# Designing an antibody Fv against a putative zinc ribbon domain-containing protein

The starting design is an antibody Fv that sits mainly on the loops of its target, a putative zinc ribbon domain-containing protein. All structures and binding outcomes here are computer predictions, not measurements.

Target: MEIAHRCQSCGMPLGTGFYGSDEAEKDVSDYCRFCFQQGEFTNKDLTLEQMIQTSVDHMKKELHFSEEKAKELTQTTIPHLKRWKK

Starting design: VH: QITLKESGPTLVKPTQTLTLTCTFSGFSMPADGAGISWIRQPPGKALEWLALIMYMGPKANNPSLKSRLTVTKDTSKNQVVLTMTNMDPVDTATYYCARVNDYATFDYWGQGTLVTVSS VL: DIQMTQSPSSLSTSVGDRVTITCRASQGIRNKLAWYQQKPGKAPKLLIYESSKLASGVASRFSGSGSGTDFTFTISSLQPEDVATYFCQQYGRLSYTFGQGTKLEIK

Backbone model:
């Protein structure tokens, strides 16, 4: 699955207003402002499992996906984001 | 046509919990990057941001109020709910909800609802 | 938190005049600065975002400039309907903060 124009931590689509920032106060296009500020992740302790579960819960509750479909989509996307890759 | 409307009690006693609902129409939130933000304005004073929730899940609270604020959404009803605990007379204000656009700014606002906190 | 300081607090000028309002951030916020107009008894209206970009449907007499900490909002030729309070707002951090406002009146 191709991942383009998404936060590399949480997977949300990115417009220019949602870019994070580095320590020099420049826009960072890889991460959103909710995930990355001033060169640091806003939640340094967030685990891949927690990110996946948050995304599954959101897709089920807010986007009306079945649990099976939500798990399929998040497992093909979230682990491949830059933050979570090895 | 994009509209937002705040609803809830207009009079609350000190220590009570305030619950406000934002009902919106004219935009759909599989739409990219959209969210809802809550902002208040005490009479004659500056605007104060309270909280936001993005349709895709991310949310944030004003750190000076964070323990008092909960924001949730119900996409089946086109609603976002703000809960604010332990109300005090200093919390008397007009409360607004607004749409958060792709640029992370507030481009459409509700008309506001005045909430008075008084014994 | 980032403190936003607007200047002046109030301004009285004539129709047709150029109006300039400034906003200073206590720390750098890149270009993540918006300007809002609020008329009495009404909700704010977004005029400018990303420091200098005009919001949809906003008259071209409104403009903005600046980056980092110092920002300027301009009305090139004041119209009677521009009587309002104007607020800057930073969104360069996870939290949002507003300036205290500038009340604009016509002499």
């Amino acid at each position: 699955m191709e991942i383009a124009h998404r936060c590399q931590s949480c997977g949300m689509p990115l417009g220019t207003g949602f870019y994070g920032s580095d320590e020099a106060e420049k826009d960072v296009s890889d991460y959103c402002r909710f995930c990355f500020q001033q060169g640091e992740f806003t939640n340094k302790d967030l685990t891949l499992e927690q990110m996946i579960q948050t995304s599954v819960d959101h897709m089920k509750k807010e986007l009306h996906f079945s649990e099976e479909k939500a798990k399929e989509l998040t497992q093909t996307t979230i682990p491949h984001l830059k933050r979570w890759k090895k | 046509q994009i509209t937002l409307k705040e609803s809830g009690p207009t009079l609350v006693k000190p220590t009570q919990t305030l619950t406000l609902t934002c009902t919106f129409s004219g935009f759909s939130m599989p739409a990219d990057g959209a969210g809802i933000s809550w902002i208040r304005q005490p009479p004659g004073k500056a605007l104060e941001w309270l909280a936001l929730i993005m349709y895709m899940g991310p949310k944030a609270n004003n750190p000076s109020l964070k323990s008092r604020l909960t924001v949730t959404k119900d996409t089946s009803k086109n609603q976002v709910v703000l809960t604010m605990t332990n109300m005090d007379p200093v919390d008397t204000a007009t409360y607004y909800c607004a749409r958060v656009n792709d640029y992370a700014t507030f481009d459409y606002w509700g008309q506001g609802t005045l909430v008075t906190v008084s014994s | 938190d980032i403190q936003m300081t607007q200047s002046p607090s109030s301004l009285s000028t004539s129709v047709g005049d150029r109006v300039t309002i400034t906003c200073r951030a206590s720390q750098g916020i890149r270009n993540k600065l918006a300007w809002y107009q609020q008329k009495p008894g009404k909700a704010p209206k977004l005029l400018i975002y990303e420091s200098s970009k005009l919001a949809s449907g906003v008259a071209s007499r409104f403009s903005g400039s600046g980056s980092g900490t110092d920002f300027t909002f301009t009305i090139s030729s004041l119209q009677p309907e521009d009587v309002a309070t104007y607020f800057c707002q930073q969104y360069g951090r996870l939290s949002y903060t507003f300036g205290q406002g500038t009340k604009l009146e016509i002499k």

H: and L: mark the binder's heavy and light chains, and residues without a prefix belong to the target. Numbering is sequential along each chain.

The heavy chain covers a hydrophobic patch formed by Met12, Pro13, Phe18 and Phe34, and reaches the helical residues His58, Glu62 and Leu63. The light chain meets a more polar surface, pairing basic side chains with Glu25 and Asp27 and hydrogen bonding to Arg33.

## H:Y55Q, H:P58K, H:D102E

Predicted affinity improves after these mutations, and the mutant becomes the running best.

In CDR-H2, H:Lys58 keeps proline's contacts with Met12 and Phe34 and also reaches Cys10; lysine's long hydrocarbon stem can serve as a hydrophobic surface. H:Gln55 gives up Leu63 but retains a backbone hydrogen bond to His58. In CDR-H3, where aspartate only grazes the target, H:Glu102 bonds backbone to backbone with Gly17. No single mutation can take the credit.

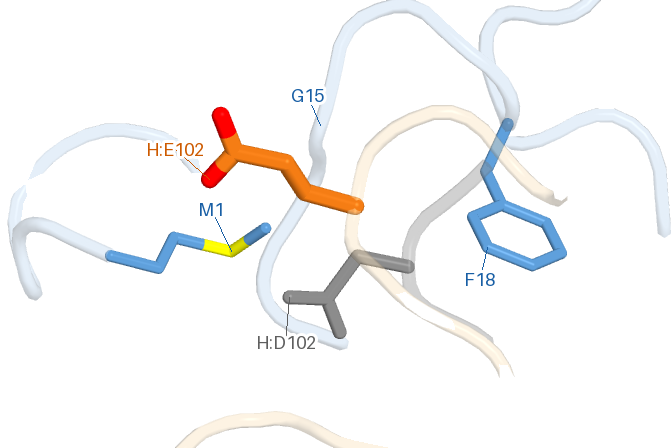
H:D102E, with the old side chain gray, the new one orange, and target Met1, Gly15 and Phe18 blue. Dashes in these pictures mark polar contacts in a single prediction; the description keeps to bonds found in a majority of the models.

## H:G33V, H:M56L, L:Y91R

On this prediction, the mutations would make binding stronger, and all are carried forward.

H:Val33 rests against Pro13, where glycine has no side chain to offer. H:Leu56 keeps methionine's contacts with Gly11 and Met12 and adds His58. L:Arg91 preserves a backbone bond to Arg33 and gains a hydrogen bond to the Gly17 backbone. These additions apparently outweigh its closeness to positive Arg33 and the loss of other hydrogen bonds to His58.

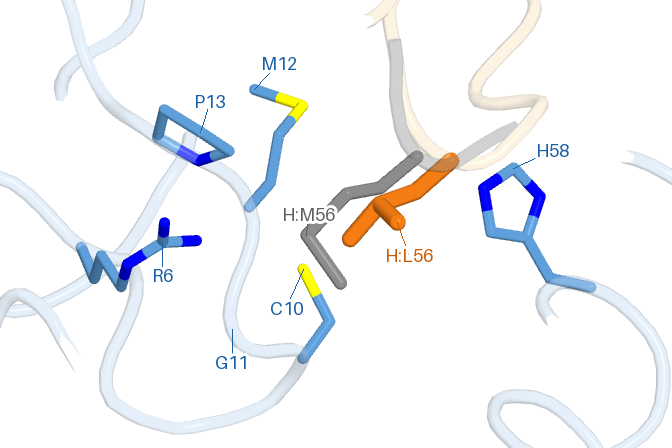
H:M56L with target Gly11, Met12, Pro13 and His58.

## H:K58V, H:E102Q, L:G92E

The thing to know about this mutant is that it greatly weakens the modelled interaction. It is dropped.

The shorter H:Val58 loses Cys10, while H:Gln102 keeps glutamate's backbone bonds. L:Glu92 gains a backbone bond to Arg33 but puts a negative charge beside Glu25, and L:Arg30 loses its hold on Ala24 through Lys26. Repulsion at this acidic edge is a plausible contributor.

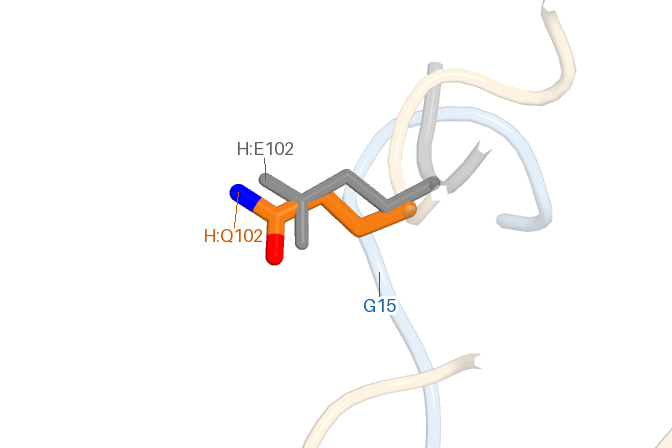
H:E102Q with target Gly15.

## H:K59V, L:R30H, L:R93Y

The prediction flags this mutant as probably looser than the running best, which stands.

L:Tyr93 finds Gly20, Ser21 and Asp27 but surrenders arginine's salt bridge with Glu25 and backbone bond to Arg33. L:His30 keeps only a bond to the Glu25 backbone, whereas arginine spans Ala24 through Lys26. Position H:59 stays peripheral. The new contacts seem a poor exchange for a charge pair.

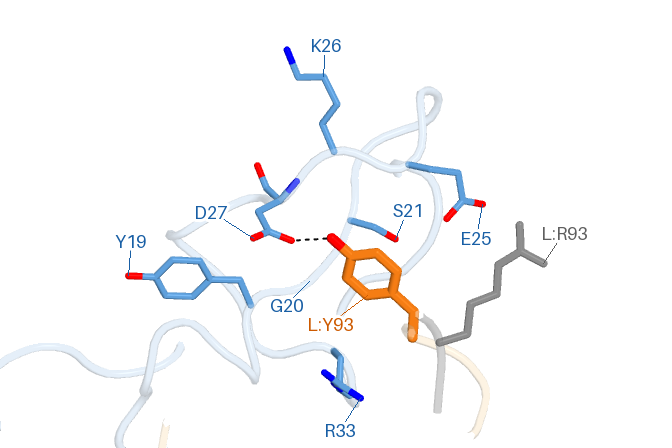
L:R93Y with target Gly20, Ser21, Glu25, Asp27 and Arg33.

## H:L56M, H:N101D, H:E102D

In terms of computed binding, this mutant is a step backward and is not kept.

Returning to H:Met56 removes the His58 contact, suggesting that branched leucine fits this site better. H:Asp102 retains the backbone bonds to Thr16 and Gly17, and H:Asp101, like asparagine, merely brushes Phe18. Elsewhere, L:Arg91 loses its bond to Gly17.

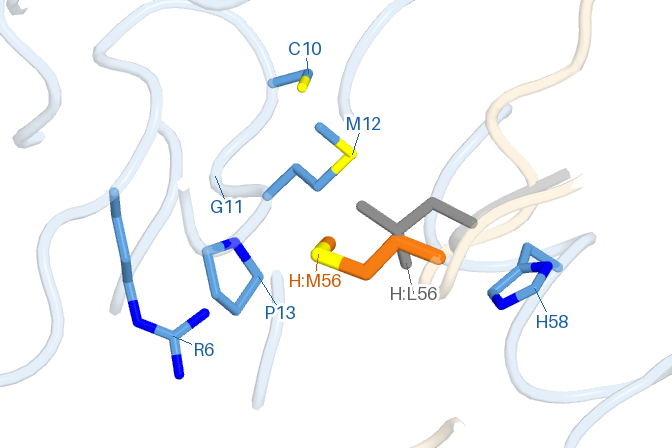
H:L56M with target Gly11, Met12 and His58.

## H:N101D, L:R30N, L:R91Y

Expected affinity is reduced after these mutations, so the running best holds.

L:Asn30 makes none of arginine's contacts with Ala24 through Lys26. L:Tyr91 lets go of Gly17 and only skims Arg33, while H:Asp101 remains marginal. Removing a positive charge near Arg33 might look helpful, but it apparently fails to repay the lost hydrogen bonds.

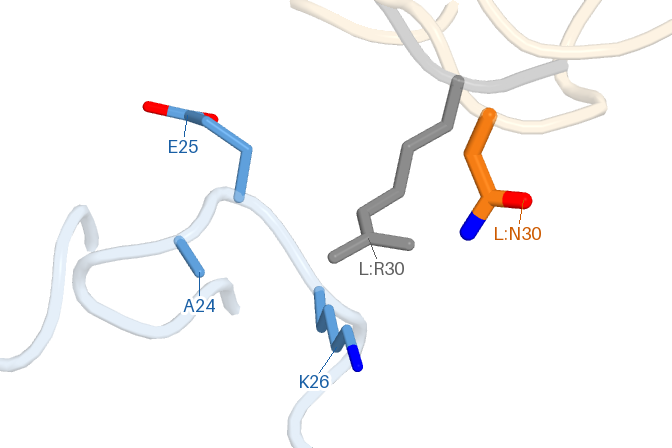
L:R30N with target Ala24, Glu25 and Lys26.

## H:L56F, H:E102D, L:S51A

As modelled, these mutations would make binding weaker, and they are set aside.

H:Phe56 keeps Met12 but trades Gly11 and His58 for Pro13, perhaps because a rigid ring cannot settle where leucine does. H:Asp102 bonds to Gly17 but no longer to Thr16. Position L:51 has no lasting contact with either side chain.

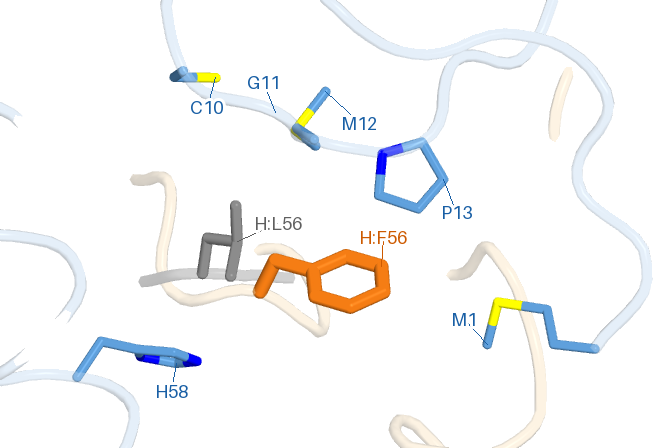
H:L56F with target Gly11, Met12, Pro13 and His58.

## H:L56S, L:R93Y, L:L94V

The main point about this mutant is that it sharply weakens the predicted interaction. It is discarded.

It cannot be placed reliably on the target, so its contacts are unknown. The replaced residues offer a clue: H:Leu56 lies against Gly11, Met12 and His58, L:Leu94 against Arg33 and Phe34, and L:Arg93 pairs with Glu25. Shrinking both leucines while removing that charge may undermine both chains at once.

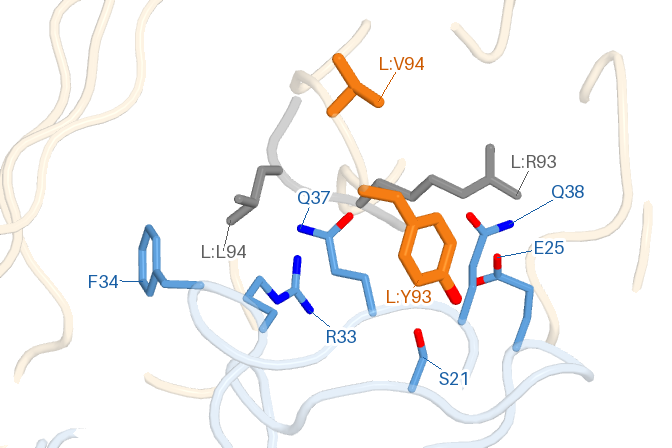
L:R93Y and L:L94V, overlaid on the earlier design's pose, with target Glu25, Arg33 and Phe34.

## H:A60L, L:R91Y, L:G92L

This mutant is flagged as probably much looser than the running best in the prediction, and it goes no further.

H:Leu60 reaches Phe34 and L:Leu92 makes a backbone bond to Arg33, both from previously marginal positions. However, L:Tyr91 again forfeits arginine's bonds to Gly17 and Arg33, and H:Lys58 slips off Met12. These losses may contribute, though they do not clearly explain so large a drop.

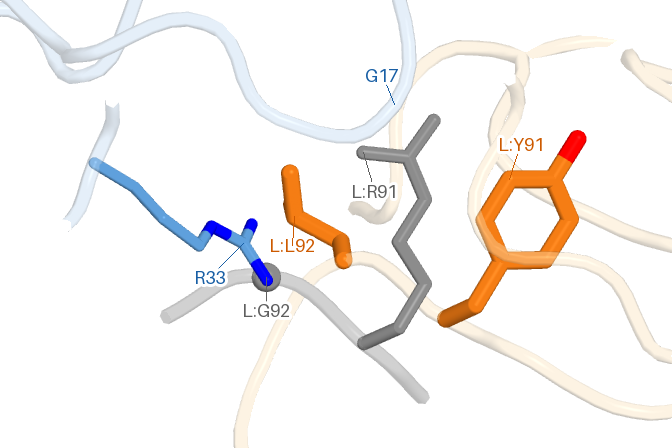
L:R91Y and L:G92L with target Gly17 and Arg33.

## H:L56H, H:N101I, L:R30H

For predicted binding, this mutant is a large step backward from the running best, which remains in place.

H:His56 exchanges leucine's close fit against Gly11 and His58 for a Phe34 contact and a backbone bond to His58. L:His30 loses the hydrogen bonds to Ala24 and Glu25. H:Ile101 hardly meets the target, yet neighbouring H:Glu102 loses its backbone bonds, suggesting that CDR-H3 shifts.

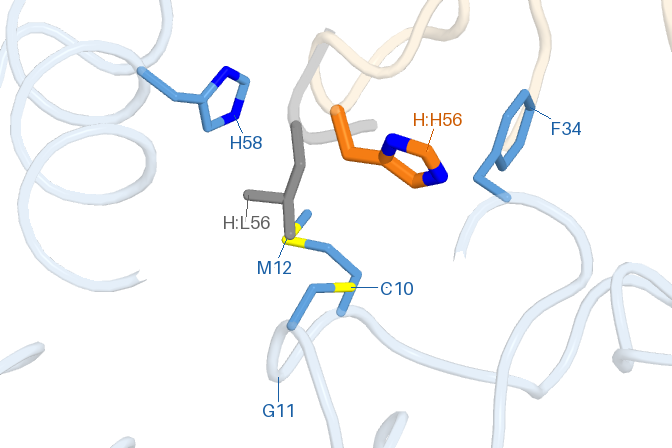
H:L56H with target Gly11, Met12, Phe34 and His58.

## H:P30I, H:G57D, L:G92L

Computed affinity improves after these mutations, giving a new running best.

All three positions start with little or no contact. H:Ile30 now meets Leu63, a natural hydrophobic pairing, and L:Leu92 leans on Glu25. H:Asp57 sits near the like charge of Glu62, so it may simply be tolerated. Notice that L:G92L also appears in a mutant that fares much worse: a group's outcome is no verdict on each member.

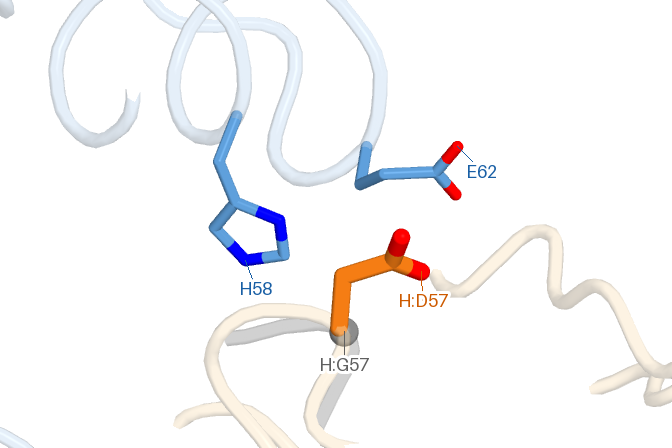
H:G57D with target His58 and Glu62.

## H:M29L, H:A31T, L:R30N

On this prediction, the mutations would leave binding about the same, and they are not adopted.

Positions H:29 and H:31 stay off the interface. L:Asn30 replaces arginine's contacts with Glu25 and Lys26 by a hydrogen bond to the Glu25 backbone. Arginine therefore seems dispensable at L:30 in this background.

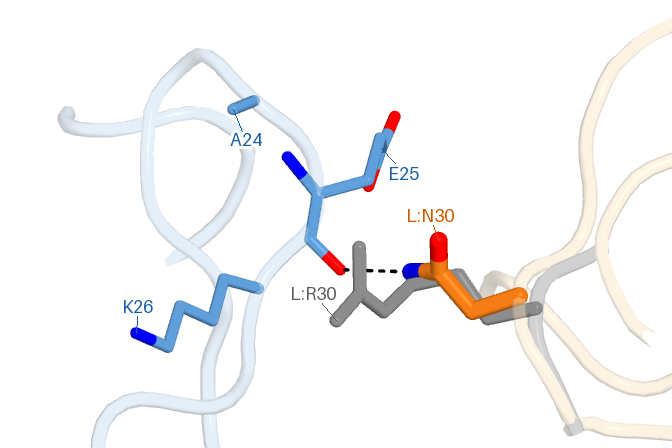
L:R30N with target Ala24, Glu25 and Lys26.

## H:M54G, L:R93K, L:L94W

What matters about this mutant is that it severely weakens the computed interaction, so it is rejected.

Its position on the target is too uncertain to assign contacts. Glycine removes the H:Met54 side chain that spans Met12, Phe18 and Phe34, probably leaving a hollow. Tryptophan may crowd the site of L:Leu94 against Arg33 and Phe34, and lysine may not reproduce the geometry of L:Arg93's salt bridge with Glu25.

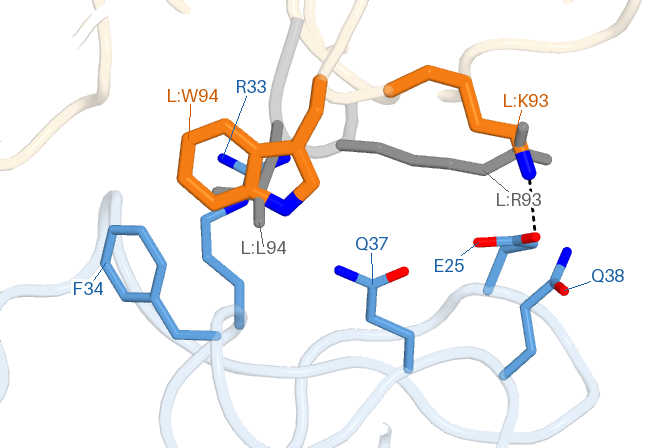
L:L94W and L:R93K with target Glu25, Arg33 and Phe34.

## H:I36V, H:L56R, H:V100T

The prediction flags this mutant as probably tighter than the running best, which it replaces.

H:Arg56 lies against Met12 and His58 as leucine does, adds hydrogen bonds to the Cys10 and Gly11 backbone, and makes a backbone bond to Glu62. A hydrocarbon stem with a hydrogen-donating tip seems to suit this site, despite nearby Arg6. H:Thr100 largely gives up valine's contact with Phe18, which H:Leu52 now meets instead of Phe34. Position H:36 stays off the interface.

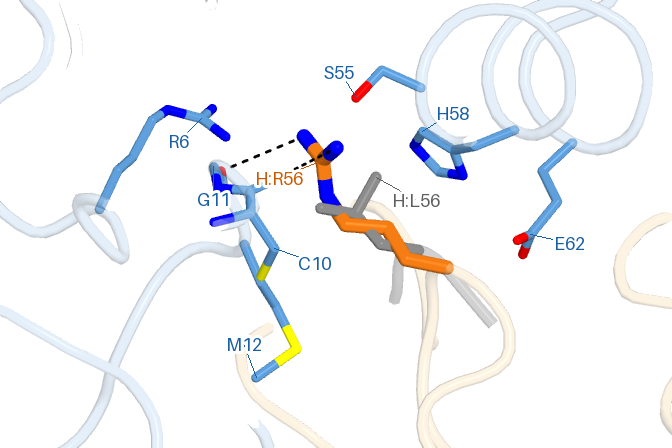
H:L56R with target Arg6, Cys10, Gly11, Met12, His58 and Glu62.

## H:K59Q, L:Q27D, L:R91G

In terms of modelled binding, this mutant is a step backward, and the running best is retained.

L:Asp27 loses glutamine's hydrogen bond to Glu25, an unsuitable partner for another acid. L:Gly91 makes a backbone bond to Arg33 but cannot replace arginine's reach to Thr16. L:Leu94 also leaves Arg33 and Phe34, perhaps because glycine loosens CDR-L3. Position H:59 remains peripheral.

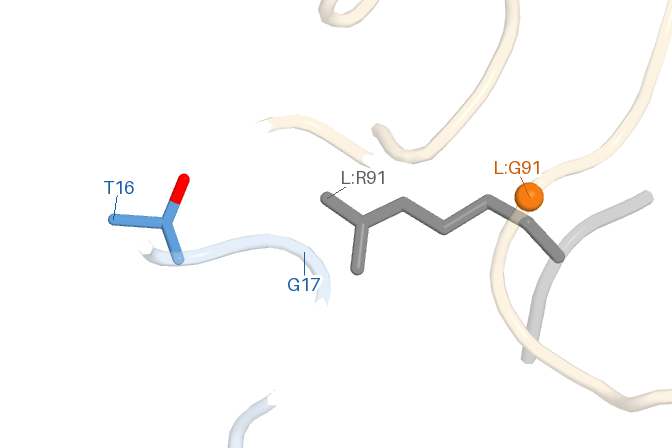
L:R91G with target Thr16 and Gly17.

## The final design

The overall best is the mutant that adds H:I36V, H:L56R and H:V100T, and it is predicted to bind far better than the start, with a confidently modelled interface. Relative to the start, it carries H:P30I, H:G33V, H:I36V, H:Y55Q, H:M56R, H:G57D, H:P58K, H:V100T, H:D102E, L:Y91R and L:G92L.

Final design: VH: QITLKESGPTLVKPTQTLTLTCTFSGFSMIADVAGVSWIRQPPGKALEWLALIMQRDKKANNPSLKSRLTVTKDTSKNQVVLTMTNMDPVDTATYYCARTNEYATFDYWGQGTLVTVSS VL: DIQMTQSPSSLSTSVGDRVTITCRASQGIRNKLAWYQQKPGKAPKLLIYESSKLASGVASRFSGSGSGTDFTFTISSLQPEDVATYFCQQRLRLSYTFGQGTKLEIK

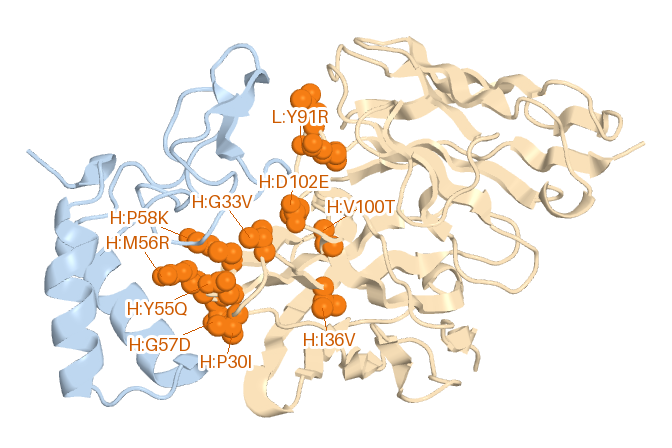
The final complex, with the target pale blue, the binder pale orange and side chains that differ from the start as orange spheres.

## What this target wants

Because the mutations come in groups, preferences at single positions are inferences.

Over Met12, Pro13, Phe18 and Phe34, the predictions favor hydrocarbon surface, supplied by H:Val33, H:Met54, the stem of H:Lys58 and L:Leu94. At H:56 they favor a side chain that lies against both Met12 and His58: leucine, or arginine with its added hydrogen bonds, over methionine, phenylalanine, histidine or serine.

Along the Thr16 and Gly17 backbone, they favor L:Arg91 and H:Glu102, although backbone contacts alone do not explain the preference for glutamate. At the acidic edge, they favor positive partners, with L:Arg93 facing Glu25 and the unchanged L:Lys32 facing Asp27.

They disfavor acids near Glu25, tyrosine or glycine at L:91, replacing L:Arg93 or L:Leu94, and stripping side chains from the hydrophobic patch.